# Mutating a nanobody against a Planctomycetota response regulator receiver domain protein

Target sequence: MASSRVLSVGQCGFDSASLERFFEQDHSAEVDSVDSARDALSRVASEKYDLVLVNRRLDMDGSSGVALLEELQAQAPGVPVMLVSDKADAQAEAVAKGALPGFGKGALRSPETAEKIRVALKRSGGEERLP

Starting nanobody (VHH) sequence: QVQLQESGGGLVQPGGSLRLSCAASGFTSGILAMSWVRQAPGEGREWVSSILYEDGSTYYADSVKGRFTIARDNVKNTLYLLMDSLKSDDTAVYYCARLYVGPVYTWSWGQGTQVTVSS

The two are predicted to dock like this:
């Protein structure tokens, strides 16, 4: 069975566990978690991910998730990235810089968030969509 | 098949101006954003500017803020980048990109147009 793979960057330990369970149960996706921008860039360079989730502020050191998004787009321009933030202006900035429309933790279980994740995780859009 | 076509590049002296155009074929629902991205030889791609469809808001990289202006002509379905006060560091191939959502999220890219700033 081919599961989607998701990389989660910069969440605290509690939120990491919640995201892992959510993605496994609701989206059939396996989540790997890393704490730092450096680890995220290394992982994306060595492994294939269907989606990368970047917290607006990385919990470990407070660094910018939008800055990491820019680095990811520069180094791995095909990797889908979403910013995790409840702040609408941060989401707009992320999309402007090449992210997919993201979601906030407060809306994690909303139908809107579920649709965004579903569309982002499609493996082969043309083939999977047509039946 | 390219659905985005850039034009307007060329050779210009430092301090000069250029206007880039990006013509999009057809009108497509689900457009979320249009962007300019540039790439100098031997370097990674650098985001330059975007316009968001939801509210028309514009965003600029710090390196071009105050010198470049992104604009969209809805009648002509064309995206523009007005570049003023050009510097040698602006030399690059400039790509137009469009994010839209249909069955999946899709970035479409143009072929690029060369901008060379040389004394």
């Amino acid at each position: 069975m081919a599961s989607s793979r998701v990389l989660s960057v910069g969440q605290c330990g509690f939120d990491s566990a919640s995201l892992e369970r959510f993605f496994e149960q609701d989206h059939s996706a396996e989540v790997d978690s890393v704490d730092s921008a450096r680890d995220a860039l290394s992982r994306v360079a060595s492994e294939k991910y269907d989606l990368v989730l970047v917290n607006r502020r990385l919990d470990m050191d407070g660094s910018s998730g939008v800055a990491l998004l820019e680095e990811l787009q520069a180094q791995a321009p095909g990797v889908p990235v979403m910013l995790v933030s409840d702040k609408a202006d941060a989401q707009a900035e992320a999309v402007a810089k090449g992210a997919l429309p993201g979601f906030g933790k407060g809306a994690l279980r909303s139908p809107e968030t579920a649709e965004k994740i579903r569309v982002a995780l499609k493996r082969s859009g043309g083939e999977e969509r047509l039946p | 098949q390219v659905q985005l076509q850039e034009s307007g590049g060329g050779l210009v002296q430092p301090g000069g101006s250029l206007r880039l155009s990006c013509a999009a074929s057809g009108f497509t629902s689900g457009i979320l954003a249009m962007s300019w991205v540039r790439q100098a030889p031997g370097e990674g791609r650098e985001w330059v500017s975007s316009i968001l469809y939801e509210d028309g808001s514009t965003y600029y990289a710090d390196s071009v803020k105050g010198r470049f202006t992104i604009a969209r002509d809805n009648v002509k379905n064309t995206l523009y980048l007005l570049m003023d006060s050009l510097k040698s560091d602006d030399t690059a191939v400039y790509y137009c990109a469009r994010l839209y959502v249909g069955p999946v999220y899709t970035w479409s890219w143009g072929q690029g147009t060369q901008v060379t700033v040389s004394s």

The site includes the target's helical residues A92 to K97, the loop from G98 to P101, and the stretch around V119 to K122, along with P77. The nanobody starts with CDR2 and framework W47 against the helix, CDR1 beside the loop, and CDR3 reaching from the loop to target K122. Numbering is sequential along each chain, not an antibody scheme.

All structures and binding effects here are computed predictions, and none is an experimental result. Each candidate is compared with the parent sequence, the best design up to that point.

## 1. V104G

Binder V104, in CDR3, rests against target K122. With glycine in its place, predicted binding is weaker, and the parent sequence stays. G104 only grazes target V119 and R123. Removing the side chain probably costs packing and makes the loop more flexible.

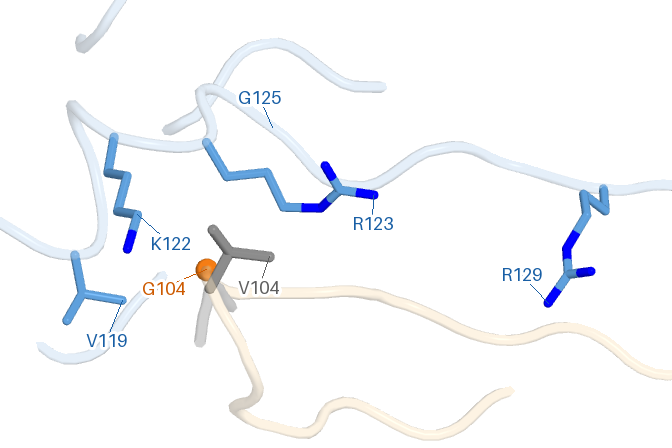
V104G is shown with the old side chain in gray, the new residue in orange, and target V119, K122 and R123 in blue. Only one of the repeated predictions is pictured each time, with dashes for its possible hydrogen bonds; the description keeps to bonds found in a majority of the models.

## 2. V104D

The same valine, next to target K122, now becomes aspartate. This candidate underperforms by a wide margin in silico and is dropped. It has no reliable bound pose. A nearby lysine does not guarantee a salt bridge, and the cost of stripping water from a carboxylate may outweigh any attraction.

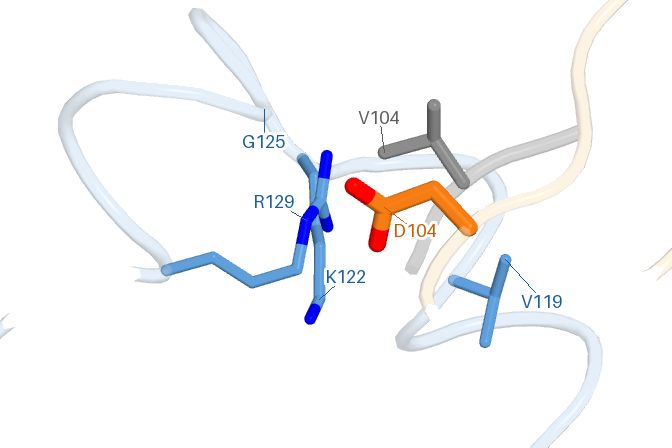
V104D is overlaid on the parent pose near target V119, K122 and R129.

## 3. Y59I

Binder Y59, in CDR2, lies across target A92, E93 and A96. Isoleucine makes predicted binding far weaker, so tyrosine stays. The complex is too uncertain to assign new contacts. Alanines leave a helix surface fairly flat, which plausibly suits a broad ring better than a short, branched side chain.

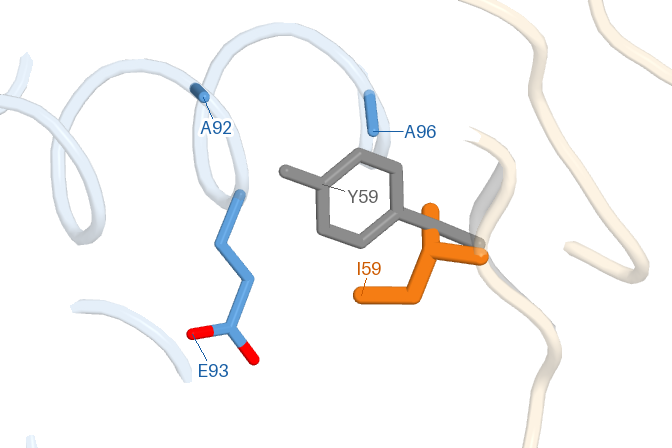
Y59I is laid onto the parent pose beside target A92, E93 and A96.

## 4. S50L/Y59W/W107L

In CDR2, S50 hydrogen-bonds to the backbone of target A96, and Y59 covers the adjoining helix surface. In CDR3, W107 sits against target G98. The triple mutant falls far behind in silico and is discarded, with no dependable pose. Leucine cannot form serine's side-chain hydrogen bond, but any of the mutations could be responsible.

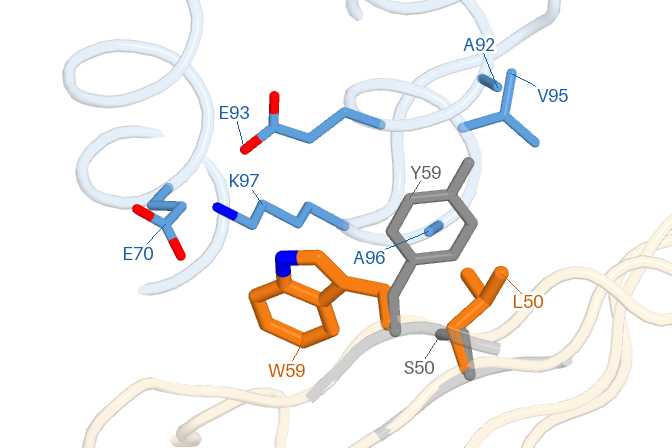
Y59W and S50L are superposed on the parent pose with target A92, E93, A96 and K97.

## 5. P103T

Binder P103, in CDR3, hydrogen-bonds through its backbone to target K122. The threonine candidate outperforms in silico and becomes the parent sequence. T103 makes only glancing contact with target V119 and K122, and the hydrogen bond is no longer seen, so its contacts do not explain the gain. Releasing proline's backbone constraint may let the loop settle more comfortably.

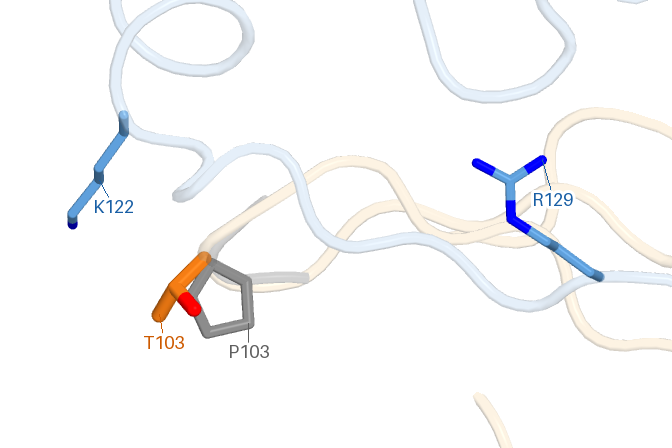
P103T appears with target K122 and R129.

## 6. Y59V/V104A/S108R

Binder Y59 covers target A92, E93 and A96, while binder V104 now leans on target K122 and R123. S108, in CDR3, has no lasting partner. Predicted binding is much weaker with these mutations, and none is kept. No trustworthy pose emerges. Shrinking two packing side chains fits the earlier losses at those positions, though the arginine's effect cannot be separated out.

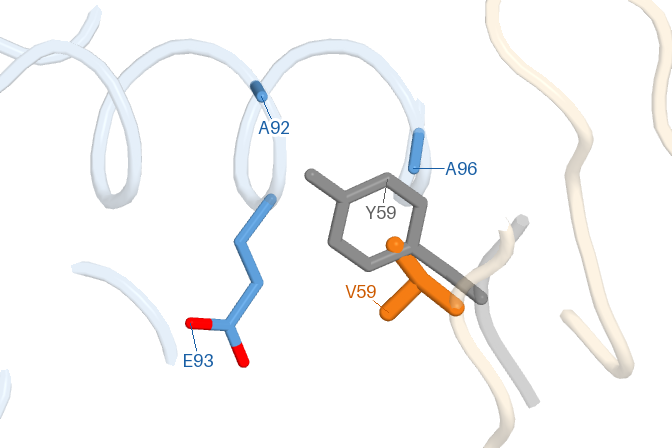
Y59V is shown beside target A92, E93 and A96.

## 7. Y105F

Binder Y105, in CDR3, nestles against target L100, P101, V119 and A120. Phenylalanine removes only its hydroxyl. The candidate underperforms badly in silico and is set aside, its placement on the target unresolved. The parent's contacts offer no clear explanation, since the patch is nonpolar and the hydroxyl has no evident hydrogen bond to the target.

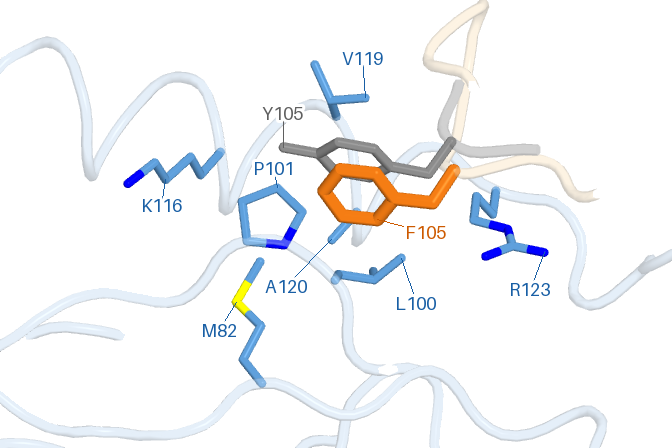
Y105F is overlaid on the parent pose among target L100, P101, V119 and A120.

## 8. W107S

Binder W107 lies against target G98 and is replaced here by serine. Predicted binding weakens sharply, leaving the parent sequence unchanged. The new contacts cannot be read with confidence. Glycine exposes backbone that a flat indole can cover, and serine is probably too small and polar to replace that packing.

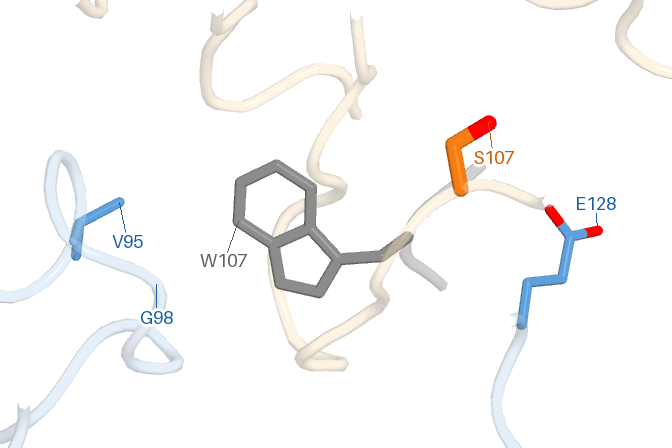
W107S is placed on the parent pose near target V95, G98 and E128.

## 9. W107I

Isoleucine now replaces the same tryptophan over target G98. The result is again much weaker predicted binding, and the mutation is not retained. No convincing pose is found. Hydrophobicity alone seems insufficient to stand in for the ring in this parent sequence, so shape and reach may matter too.

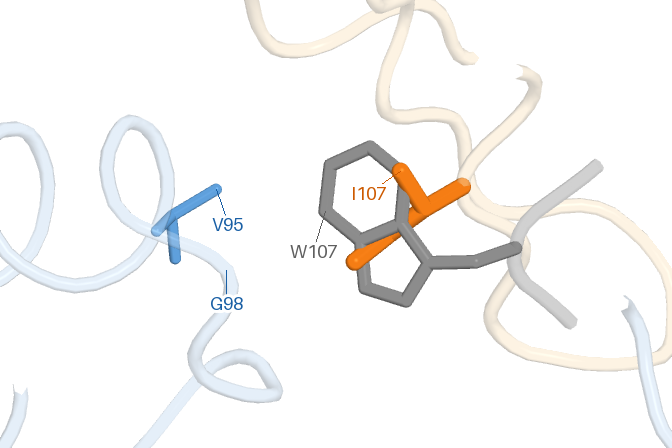
W107I appears alongside target V95 and G98.

## 10. A33V

Binder A33, in CDR1, just brushes target V95. With valine, predicted binding is stronger, and the parent sequence now carries A33V/P103T. V33 sits properly against target V95. The added methyl groups likely close a small gap between nonpolar surfaces without burying anything polar.

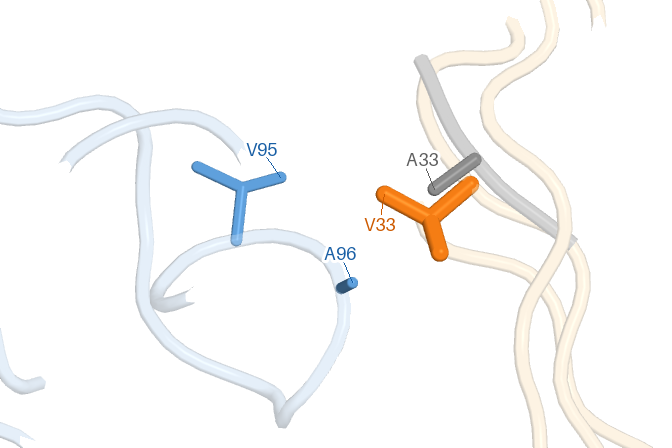
A33V is shown with target V95 and A96.

## 11. Y105W

Binder Y105, on the patch formed by target L100, P101, V119 and A120, grows into tryptophan. This candidate underperforms heavily in silico and is not carried forward. Its bound arrangement is uncertain. The larger ring may not fit while the surrounding binder residues stay as they are.

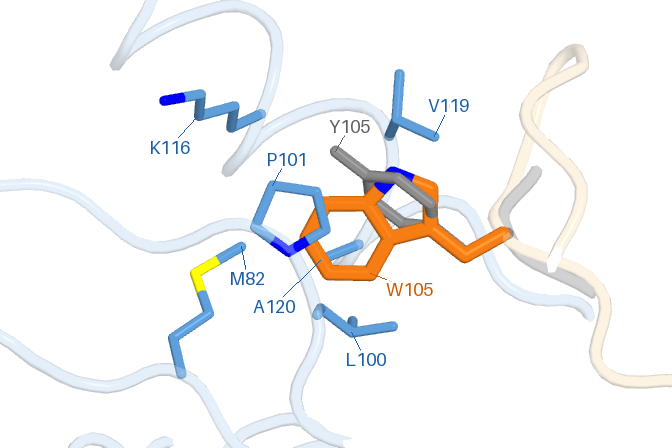
Y105W is superposed on the parent pose with target L100, P101, V119 and A120.

## 12. L99R

Binder L99, in CDR3, lightly contacts target A99 and L100. Arginine gives far weaker predicted binding, so the parent sequence stands. R99 hydrogen-bonds to the backbone of target G98 and A99. Meanwhile, target V95 gains packing from binder L32 and loses it from binder V33. In this arrangement, the new bonds may not repay the cost of partly burying a charge and disturbing CDR1.

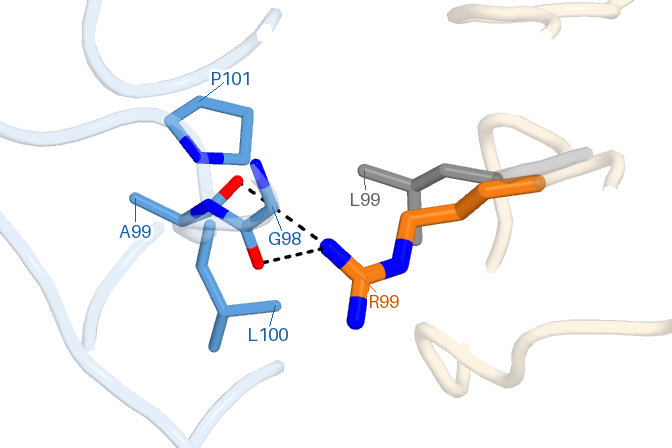
L99R is drawn beside target G98, A99, L100 and P101.

## 13. V33A/V101Y/W107I

Binder V33 presses on target V95, binder V101 in CDR3 skims target V119, and binder W107 covers target G98. Changing all three greatly weakens predicted binding, and the candidate is dropped without a reliable pose. It reverses a favorable mutation and repeats an unfavorable one, so little can be concluded about V101Y.

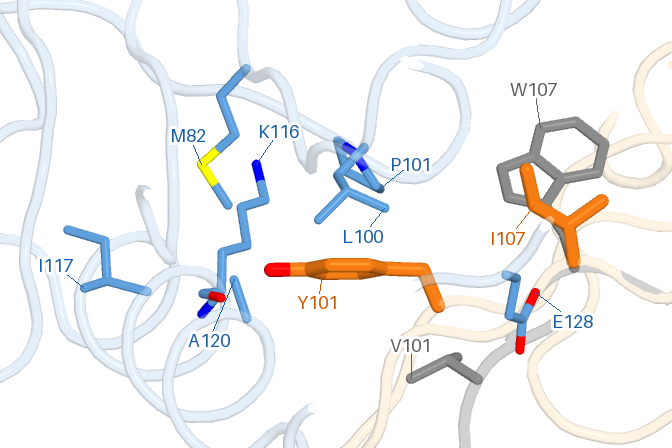
W107I and V101Y are laid onto the parent pose near target L100, P101, A120 and E128.

## 14. Y105P

Proline replaces binder Y105, whose ring meets target L100, P101, V119 and A120. In silico, the candidate underperforms by a large margin, and tyrosine remains. No pose is secure enough to interpret. Proline offers much less surface and restricts the backbone, either of which could disrupt this part of CDR3.

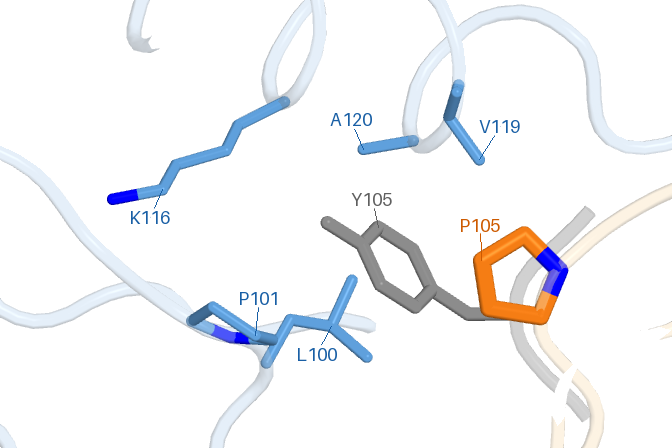
Y105P is overlaid on the parent pose beside target L100, P101, V119 and A120.

## 15. L99R/Y105W/W107L

Three CDR3 residues change together. L99 lightly touches target A99 and L100, Y105 occupies the patch around target L100 and V119, and W107 rests on target G98. The candidate outperforms in silico and becomes the parent sequence.

The nanobody shifts on the target. Binder R99 hydrogen-bonds to target Q73 and the backbone of target G98, and lies against target L100. Binder W105 contacts target P80, L100, V119, A120 and R123. It also hydrogen-bonds to the backbone of target A120, while its own backbone bonds to that of target S124. Binder L107 meets target P77. Elsewhere, binder L32 and L52 gain packing against target V95, and framework R45 gains a hydrogen bond to the backbone of target A74.

L99R and Y105W each underperform badly alone on the same parent, so their effects depend on context. One plausible reading is that the smaller residue at binder position 107 permits a pose that accommodates both arginine and the new indole. W107L has not been tested alone, however, and the gain belongs to the combination.

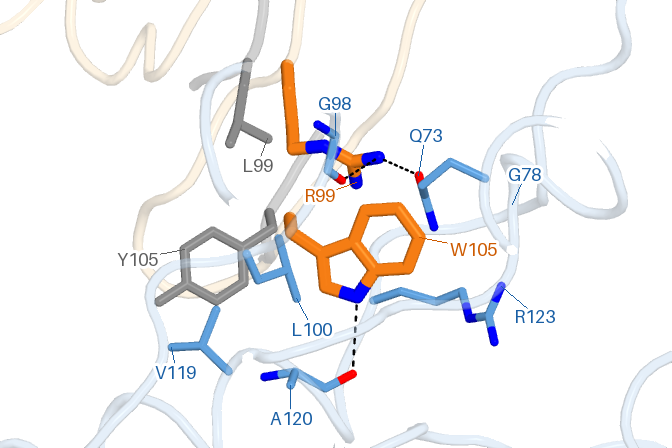
Y105W and L99R are shown with target Q73, G98, L100, V119, A120 and R123.

## 16. L32K/Y59K/S108D

Binder L32, in CDR1, contacts target V95 and P101. Binder Y59 spans target A92, E93 and A96, and binder S108 grazes target E128. With all three charged, predicted binding is far weaker, and the parent sequence is retained. The pose is unresolved. The lysines may spoil nonpolar packing, and aspartate may repel target E128, but the individual effects are unknown.

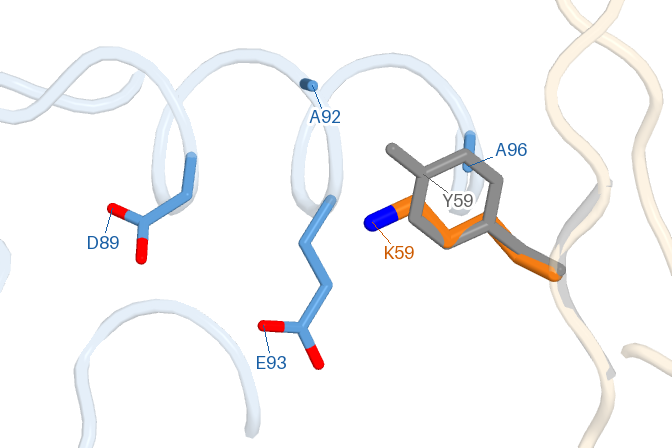
Y59K is placed on the parent pose near target D89, A92, E93 and A96.

## The best design

Candidate 15 is the best overall, carrying A33V/L99R/P103T/Y105W/W107L. It far outperforms the starting nanobody in silico, and its interface is predicted with confidence.

Final sequence: QVQLQESGGGLVQPGGSLRLSCAASGFTSGILVMSWVRQAPGEGREWVSSILYEDGSTYYADSVKGRFTIARDNVKNTLYLLMDSLKSDDTAVYYCARRYVGTVWTLSWGQGTQVTVSS

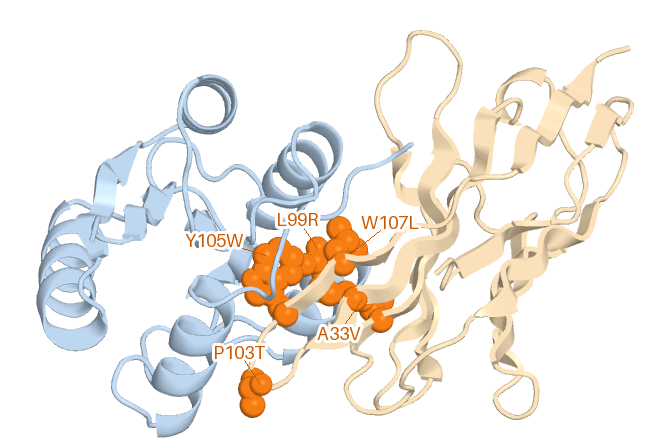
The final complex shows the target in pale blue and the binder in pale orange, with side chains that differ from the start as orange spheres.

## What the predictions favor

Along the target helix from A92 to K97, the predictions favor close nonpolar packing: valine at binder position 33, supported by L32 and L52, and tyrosine at 59. Binder W47 and S50 hydrogen-bond to the backbone of target A96, although neither is tested alone. Framework R45 and W109 extend the interface over target P77 and L130.

In CDR3, threonine is preferred to proline at 103, and valine to glycine or aspartate at 104. Positions 99, 105 and 107 are best treated as a unit. The favored set has an arginine reaching target Q73 and the G98 backbone, a tryptophan covering the patch around target L100 and A120, and a leucine against target P77.

The predictions disfavor the single replacements tried within that unit, even conservative ones or those that add hydrogen bonds. They also argue against replacing binder Y59, stripping side chains from packing positions, or introducing a charge merely because an opposite charge lies nearby.